A glutamate on an exposed strand, flanked by a valine, a histidine and a methionine, marked the site on the target, a BACON domain-containing protein from Bacteroidota. The binder was a nanobody of 126 residues. All structures and binding effects described here were predicted by computation, and none was measured in the laboratory.

Target sequence: MIKRIKKNKLNMTVFLFILSLFASCGPSDNFGYPSKIVFGREGGTRICSGTSSCYVVEITNYNGDGKTSQALTLDSLEVTYDWLTIKSKRPNRMQLEMTAAPNHTGKRRTLYVHGMVNNDAAEIKVVQY

Starting nanobody sequence: QVQLQESGGGLVMTGGSLRLSCAVSGRTDDLEYVAWFRQAPGKEREFVSGMILPPEITYSADSVKDRFTISRDKTKNTVYLQMNSLKPEDTAVYYCAAARNFRLKRRFSESEMDYWGQGTQVTVSS

Co-folded model of the target and the binder:
Amino acid sequence: MIKRIKKNKLNMTVFLFILSLFASCGPSDNFGYPSKIVFGREGGTRICSGTSSCYVVEITNYNGDGKTSQALTLDSLEVTYDWLTIKSKRPNRMQLEMTAAPNHTGKRRTLYVHGMVNNDAAEIKVVQY
Amino acid sequence: QVQLQESGGGLVMTGGSLRLSCAVSGRTDDLEYVAWFRQAPGKEREFVSGMILPPEITYSADSVKDRFTISRDKTKNTVYLQMNSLKPEDTAVYYCAAARNFRLKRRFSESEMDYWGQGTQVTVSS
Repeated sequence: MIKRIKKNKLNMTVFLFILSLFASCGPSDNFGYPSKIVFGREGGTRICSGTSSCYVVEITNYNGDGKTSQALTLDSLEVTYDWLTIKSKRPNRMQLEMTAAPNHTGKRRTLYVHGMVNNDAAEIKVVQY
Repeated sequence: QVQLQESGGGLVMTGGSLRLSCAVSGRTDDLEYVAWFRQAPGKEREFVSGMILPPEITYSADSVKDRFTISRDKTKNTVYLQMNSLKPEDTAVYYCAAARNFRLKRRFSESEMDYWGQGTQVTVSS
């Protein structure tokens, strides 16, 4: 029996376990963006980074109501919806500057950010306590 | 109060090219999205290519993204679909559509379009 065959069987077994774990957790790498960002009650500004540029950004609630970014005539994008503002500008469209307003509601709140990458989109859940 | 009129359809051989035009008139200053859809005989209407306004950011369905290009001439208020390397499966009625509200997650949905043209026939022969 060839060592390559035995190694391939072991690698296939480990590969099958890894594939099962990935299927349980989802297969997408989200273009390098985190799937979730958390803000404290005071809000503030955080940089959310990925490995692909976003040229259009949308903020929505769980019902799909929301707003898509403004025109890019000034080499920048900006969108504000409800309590969240997102900015990005050249040369680094792989960074989204996210600003959350203070949360005075006393309840946890959530918005969803979609950043367009080619014909697909990164999705980022934004939670604020 | 937006009118869309397609033109440029016709018969073309496999491997050939066509450019479709969509003349946009009326109250156009608050349109946010223009897209091309197509409907082959016996099939549902499907998204082909779209353009976000006023930043002319474009995207196309995977089946056509390396062959079809959407573009705009602001001076003529006209949107184009350049179709290259045409195949028999591209045979369809092509529709121009526009929306006043662009939604990124719904950019492929015909139900989000507010205005439609009458369509132009494209026939690709062997």

Residues are numbered sequentially along each chain, without an antibody numbering scheme. In the starting design, CDR3 ran alongside the target's Glu58, forming a salt bridge through Arg103 and hydrogen bonds through the backbones of Leu104 and Lys105. CDR2 lay against the target's Tyr55, Val56, Ala71 and Met116. Each trial altered the best design so far, called the reference, and was compared with it.

In trial 1, L104F+R107I loosened the predicted grip on the target. The binder's Leu104 had nestled among the target's Val56, Glu58, His114 and Met116, while its Arg107 donated a hydrogen bond to the backbone of the target's Asn119. An isoleucine side chain cannot make that bond, but the variant had no reliable pose and the effects of the two changes could not be separated.

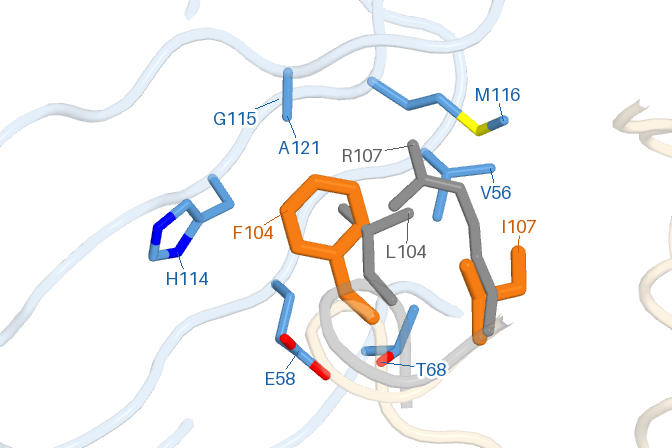
L104F+R107I laid onto the earlier pose near target Val56, Glu58, His114 and Met116, with old side chains gray, new ones orange and target residues blue. These views use one predicted model apiece and draw its polar contacts as dashes; a bond that most other predictions lack is treated as absent in the text.

Following R107K+F108M in trial 2, the binder was predicted to bind less tightly. Lysine kept the charge of Arg107 but lacked the guanidinium group that could reach the target's Asn119, which the binder's Phe108 had only grazed. No dependable pose emerged, and either change could have been responsible.

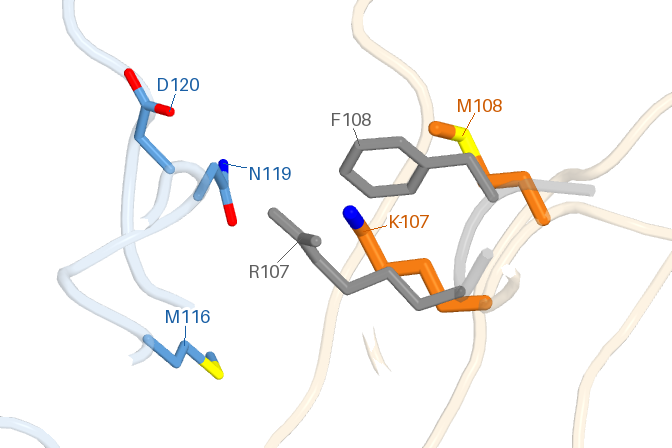
R107K+F108M beside target Met116, Asn119 and Asp120.

Trial 3 tested L104F alone, and predicted affinity was compromised. The complex could not be modelled with confidence. Since phenylalanine is also hydrophobic, its larger, flat ring was probably a poorer match than leucine for the space between the target's Val56, His114 and Met116.

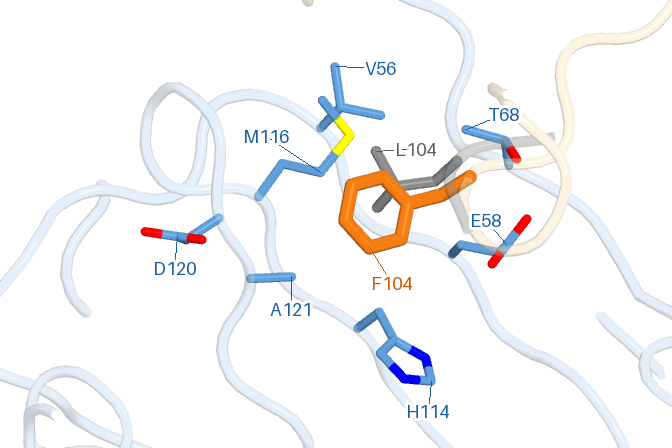
L104F among target Val56, Glu58, His114 and Met116.

In trial 4, I52V+F108I was expected to weaken binding. Valine shortened a CDR2 side chain that had rested on the target's Val56, and isoleucine replaced a ring at the edge of the interface. Reduced packing was plausible, although the uncertain pose left the cause open.

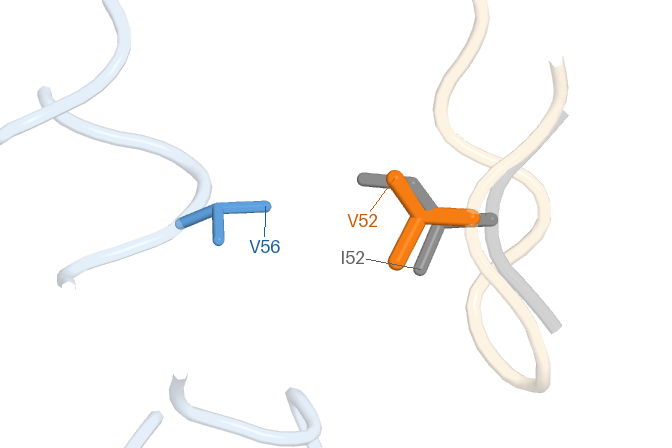
I52V next to target Val56.

According to the model, L104N in trial 5 likely diminished binding. Asparagine is close to leucine in size, but its polar amide would be a poor partner for the target's Val56 and Met116. No convincing pose was found, consistent with a need for nonpolar character as well as suitable shape.

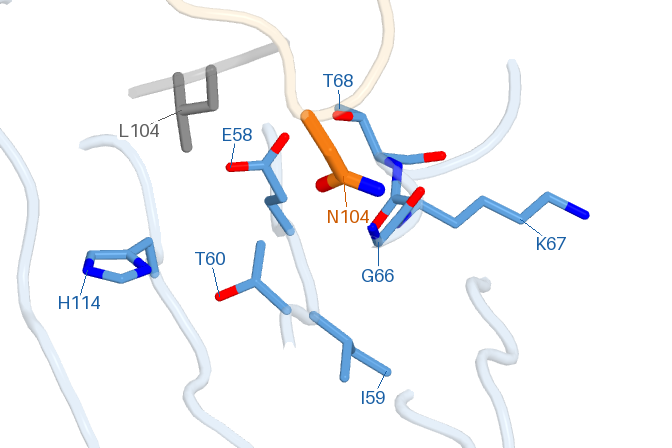
L104N laid onto the earlier pose near target Glu58, Thr60, Thr68 and His114.

The model suggested that F102P+K105N, in trial 6, left affinity lower than before, and it gave no trustworthy pose. The binder's Phe102 had leaned on the target's Thr68 and bonded to it through its backbone, while Lys105 lay against the target's His114. Proline constrains the backbone and lacks an amide hydrogen, and asparagine is shorter than lysine, so either could have disturbed CDR3.

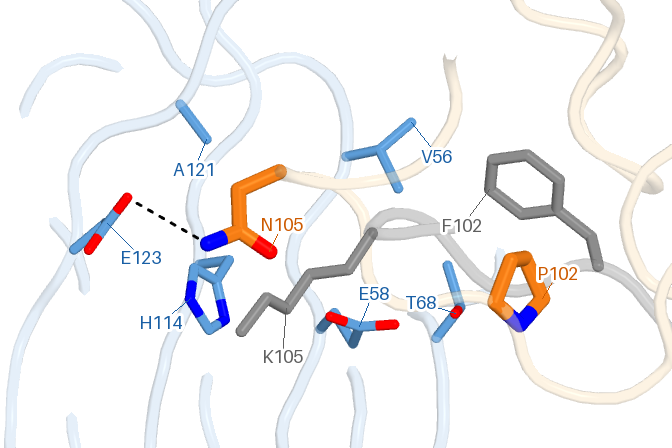
F102P+K105N near target Val56, Glu58, Thr68 and His114.

In trial 7, K105A slackened the modelled grip, again without a settled pose. Alanine could in principle retain the backbone hydrogen bond to the target's Glu58. The loss therefore pointed to the lysine side chain, perhaps its long stem against the target's His114 or its positive charge near Glu58.

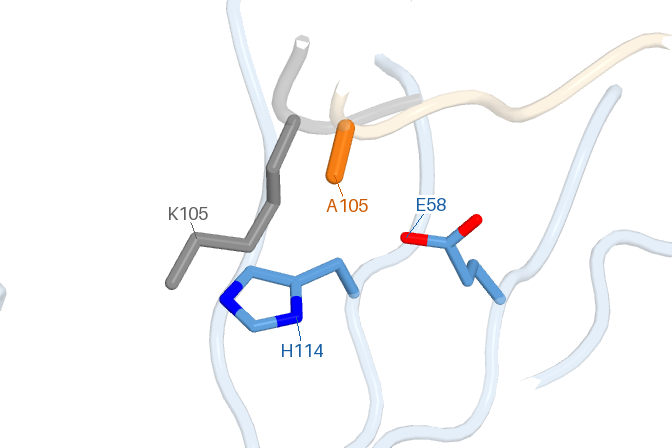
K105A beside target Glu58 and His114.

Following P55I in trial 8, the binder was predicted to bind more tightly. Proline had reached only the target's Ala71, whereas isoleucine extended along the same loop to Leu72, Thr73 and Leu74. Elsewhere, the binder's Ile52, Pro54 and Phe102 gained contact with the target's Met116, Leu72 and Val56, respectively. The longer hydrophobic side chain apparently covered surface that proline had left unused, and this variant became the reference.

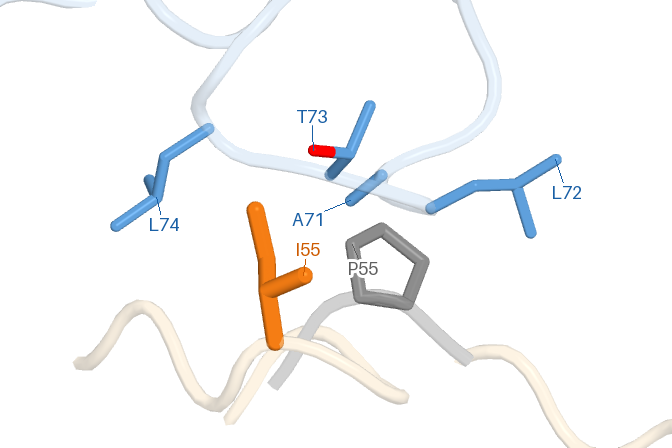
P55I against target Ala71, Leu72, Thr73 and Leu74.

With R100K+F108R in trial 9, predicted affinity improved, and both changes were carried forward. Binder position 100 made no lasting contact as either residue. Phe108 had none in this reference, and the arginine replacing it just brushed the target's Asn119. A polar residue may have suited that exposed edge, but the contacts explained little and neither change was tested alone.

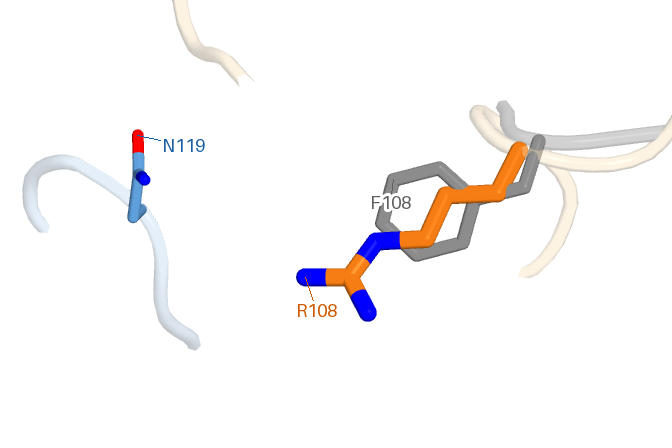
F108R near target Asn119.

In trial 10, L53M was expected to leave binding about as it was. The binder's Leu53 had only skimmed the target's Ala71, and methionine made no persistent contact, so little seemed to be at stake. The reference kept leucine.

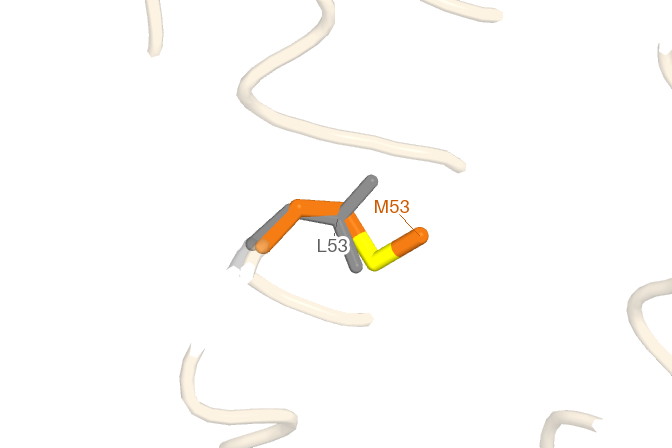
L53M, with the old binder laid onto the new pose and no target residue close enough to draw.

By the model's account, Y33A+S111E in trial 11 likely enhanced binding by a large margin. Neither position, in CDR1 and CDR3 respectively, held a steady target contact before or after. The binder's Ile57 now met the target's Leu74, and Arg108 formed a hydrogen bond to the backbone of the target's Asn119. In exchange, the binder lost Pro54's packing and Ile55's backbone bond at the target's Ala71, along with Tyr59's packing on Asn119. The pair may have let the loops settle differently, though these shifts did not clearly account for so large a gain. Both changes entered the reference.

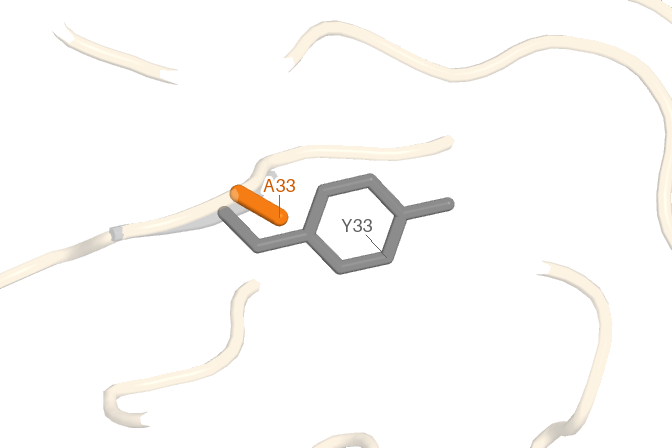
Y33A, with no target residue close enough to draw.

The model suggested that T58F, in trial 12, left affinity far lower than before. The binder's Thr58 had lightly touched the target's Met116, Asn118 and Asn119, and phenylalanine brushed only the asparagines. The neighbouring Ile57 shifted from the target's Leu74 to Val56, and Leu104 lost a backbone hydrogen bond that it made to the target's Thr68 in the reference. The bulky ring may thus have displaced CDR2, with effects reaching CDR3.

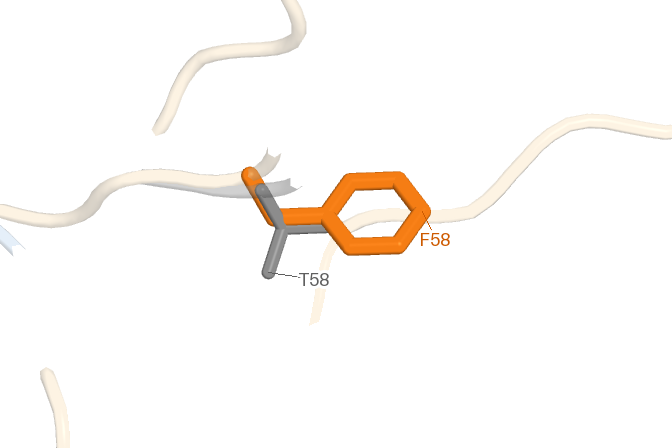
T58F, with no target residue close enough to draw.

In trial 13, L104H sharply loosened the predicted grip. Leucine's packing and its backbone bonds to the target's Glu58 and Thr68 gave way to an unresolved pose. Histidine is both flat and polar, and so probably combined the drawbacks of phenylalanine and asparagine.

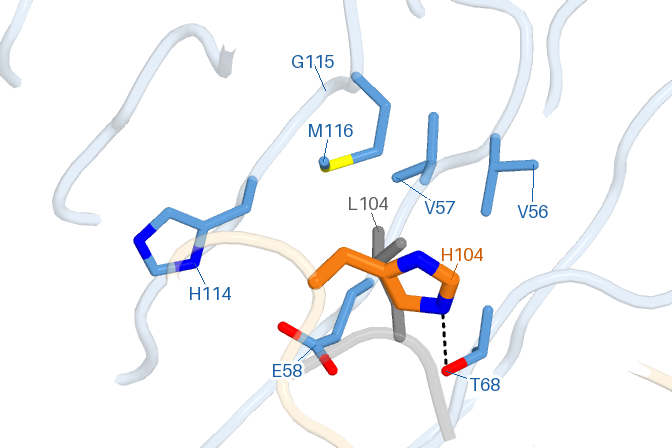
L104H among target Val56, Glu58, His114 and Met116.

Following I55L+L104F in trial 14, the binder was predicted to bind far less tightly. Leu55 kept the target's Thr73 and Leu74 but lost Ala71 and Leu72. Phe104 retained the backbone bonds and reached the target's Ala121, but no longer touched Val56. The binder's Ile57, Lys105 and Arg107 also lost their hold on the target's Leu74, His114 and Asn119, respectively. This agreed with a poor fit for the ring, although I55L may have shared in the loss.

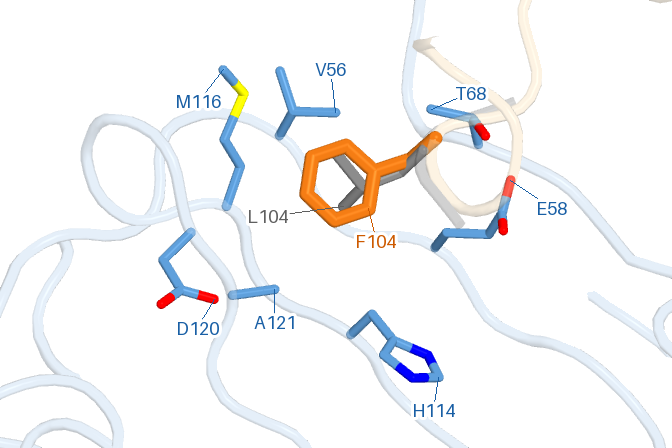
L104F near target Val56, Glu58, His114, Met116 and Ala121.

With S109R in trial 15, predicted affinity improved, and the change was kept. Neither serine nor arginine engaged the target steadily. However, the binder's Arg106 gained a hydrogen bond to the backbone of the target's Gly64, and Pro54 and Phe102 regained the target's Ala71 and Val56, while Ile57 left Leu74. The benefit was presumably indirect, perhaps through the conformation of CDR3.

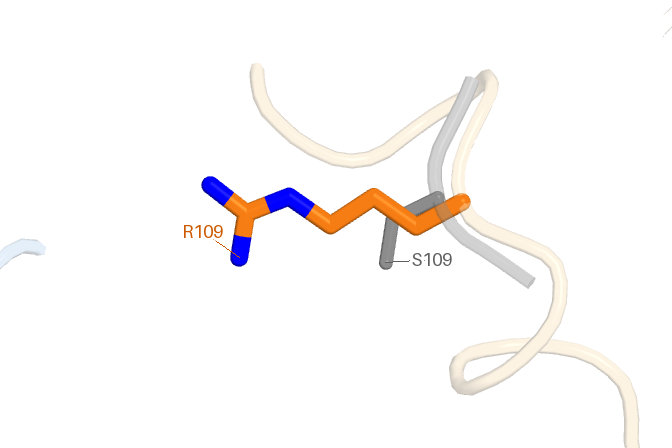
S109R, with no target residue close enough to draw.

In trial 16, E112A was expected to weaken binding severely, and no credible pose remained. The binder's Glu112 had made no stable target contact, so the interface offered no explanation. Its carboxylate may have helped to organise the arginine-rich CDR3.

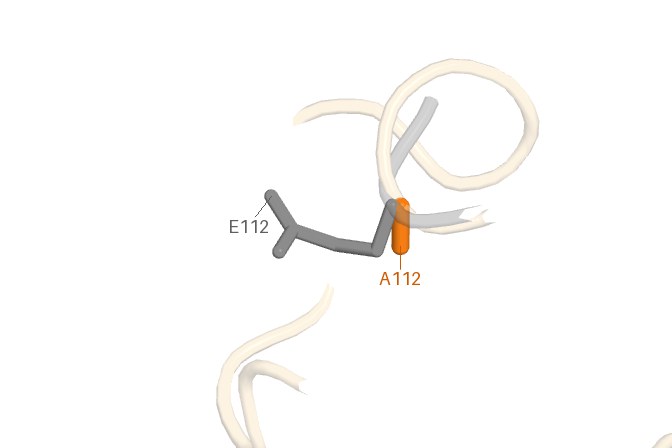
E112A laid onto the earlier pose, with no target residue close enough to draw.

The best design overall came from trial 15 and carried Y33A+P55I+R100K+F108R+S109R+S111E. Its interface was modelled with confidence, and it was predicted to bind far better than the starting nanobody.

Final sequence: QVQLQESGGGLVMTGGSLRLSCAVSGRTDDLEAVAWFRQAPGKEREFVSGMILPIEITYSADSVKDRFTISRDKTKNTVYLQMNSLKPEDTAVYYCAAAKNFRLKRRRREEEMDYWGQGTQVTVSS

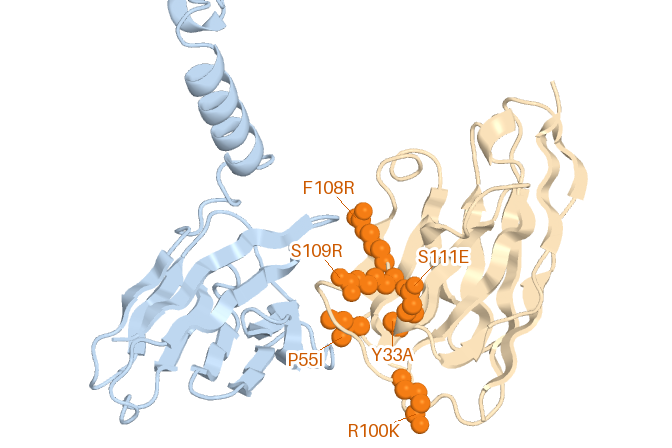
The final complex, with the target pale blue, the binder pale orange and side chains that differ from the start as orange spheres.

Taken together, the predictions favored a CDR3 whose backbone bonded to the target's Glu58 and Thr68, with leucine at binder position 104 against the target's His114 and Met116 and lysine at 105 beside it. The binder's Phe102 and Arg103 supplied packing and the salt bridge, though neither was varied alone, while arginines at 106 to 108 bonded to the target backbone at Gly64 and Asn119. In CDR2, the predictions favored isoleucine at 55 along the target's Ala71 to Leu74, with Ile52, Ile57 and Tyr59 covering the target's Met116. Away from direct contact, they favored Arg109 and the pairing of Ala33 with Glu111. They argued against aromatic or polar replacements at binder position 104, a shortened side chain at 105, a bulky ring at 58 and removal of the glutamate at 112.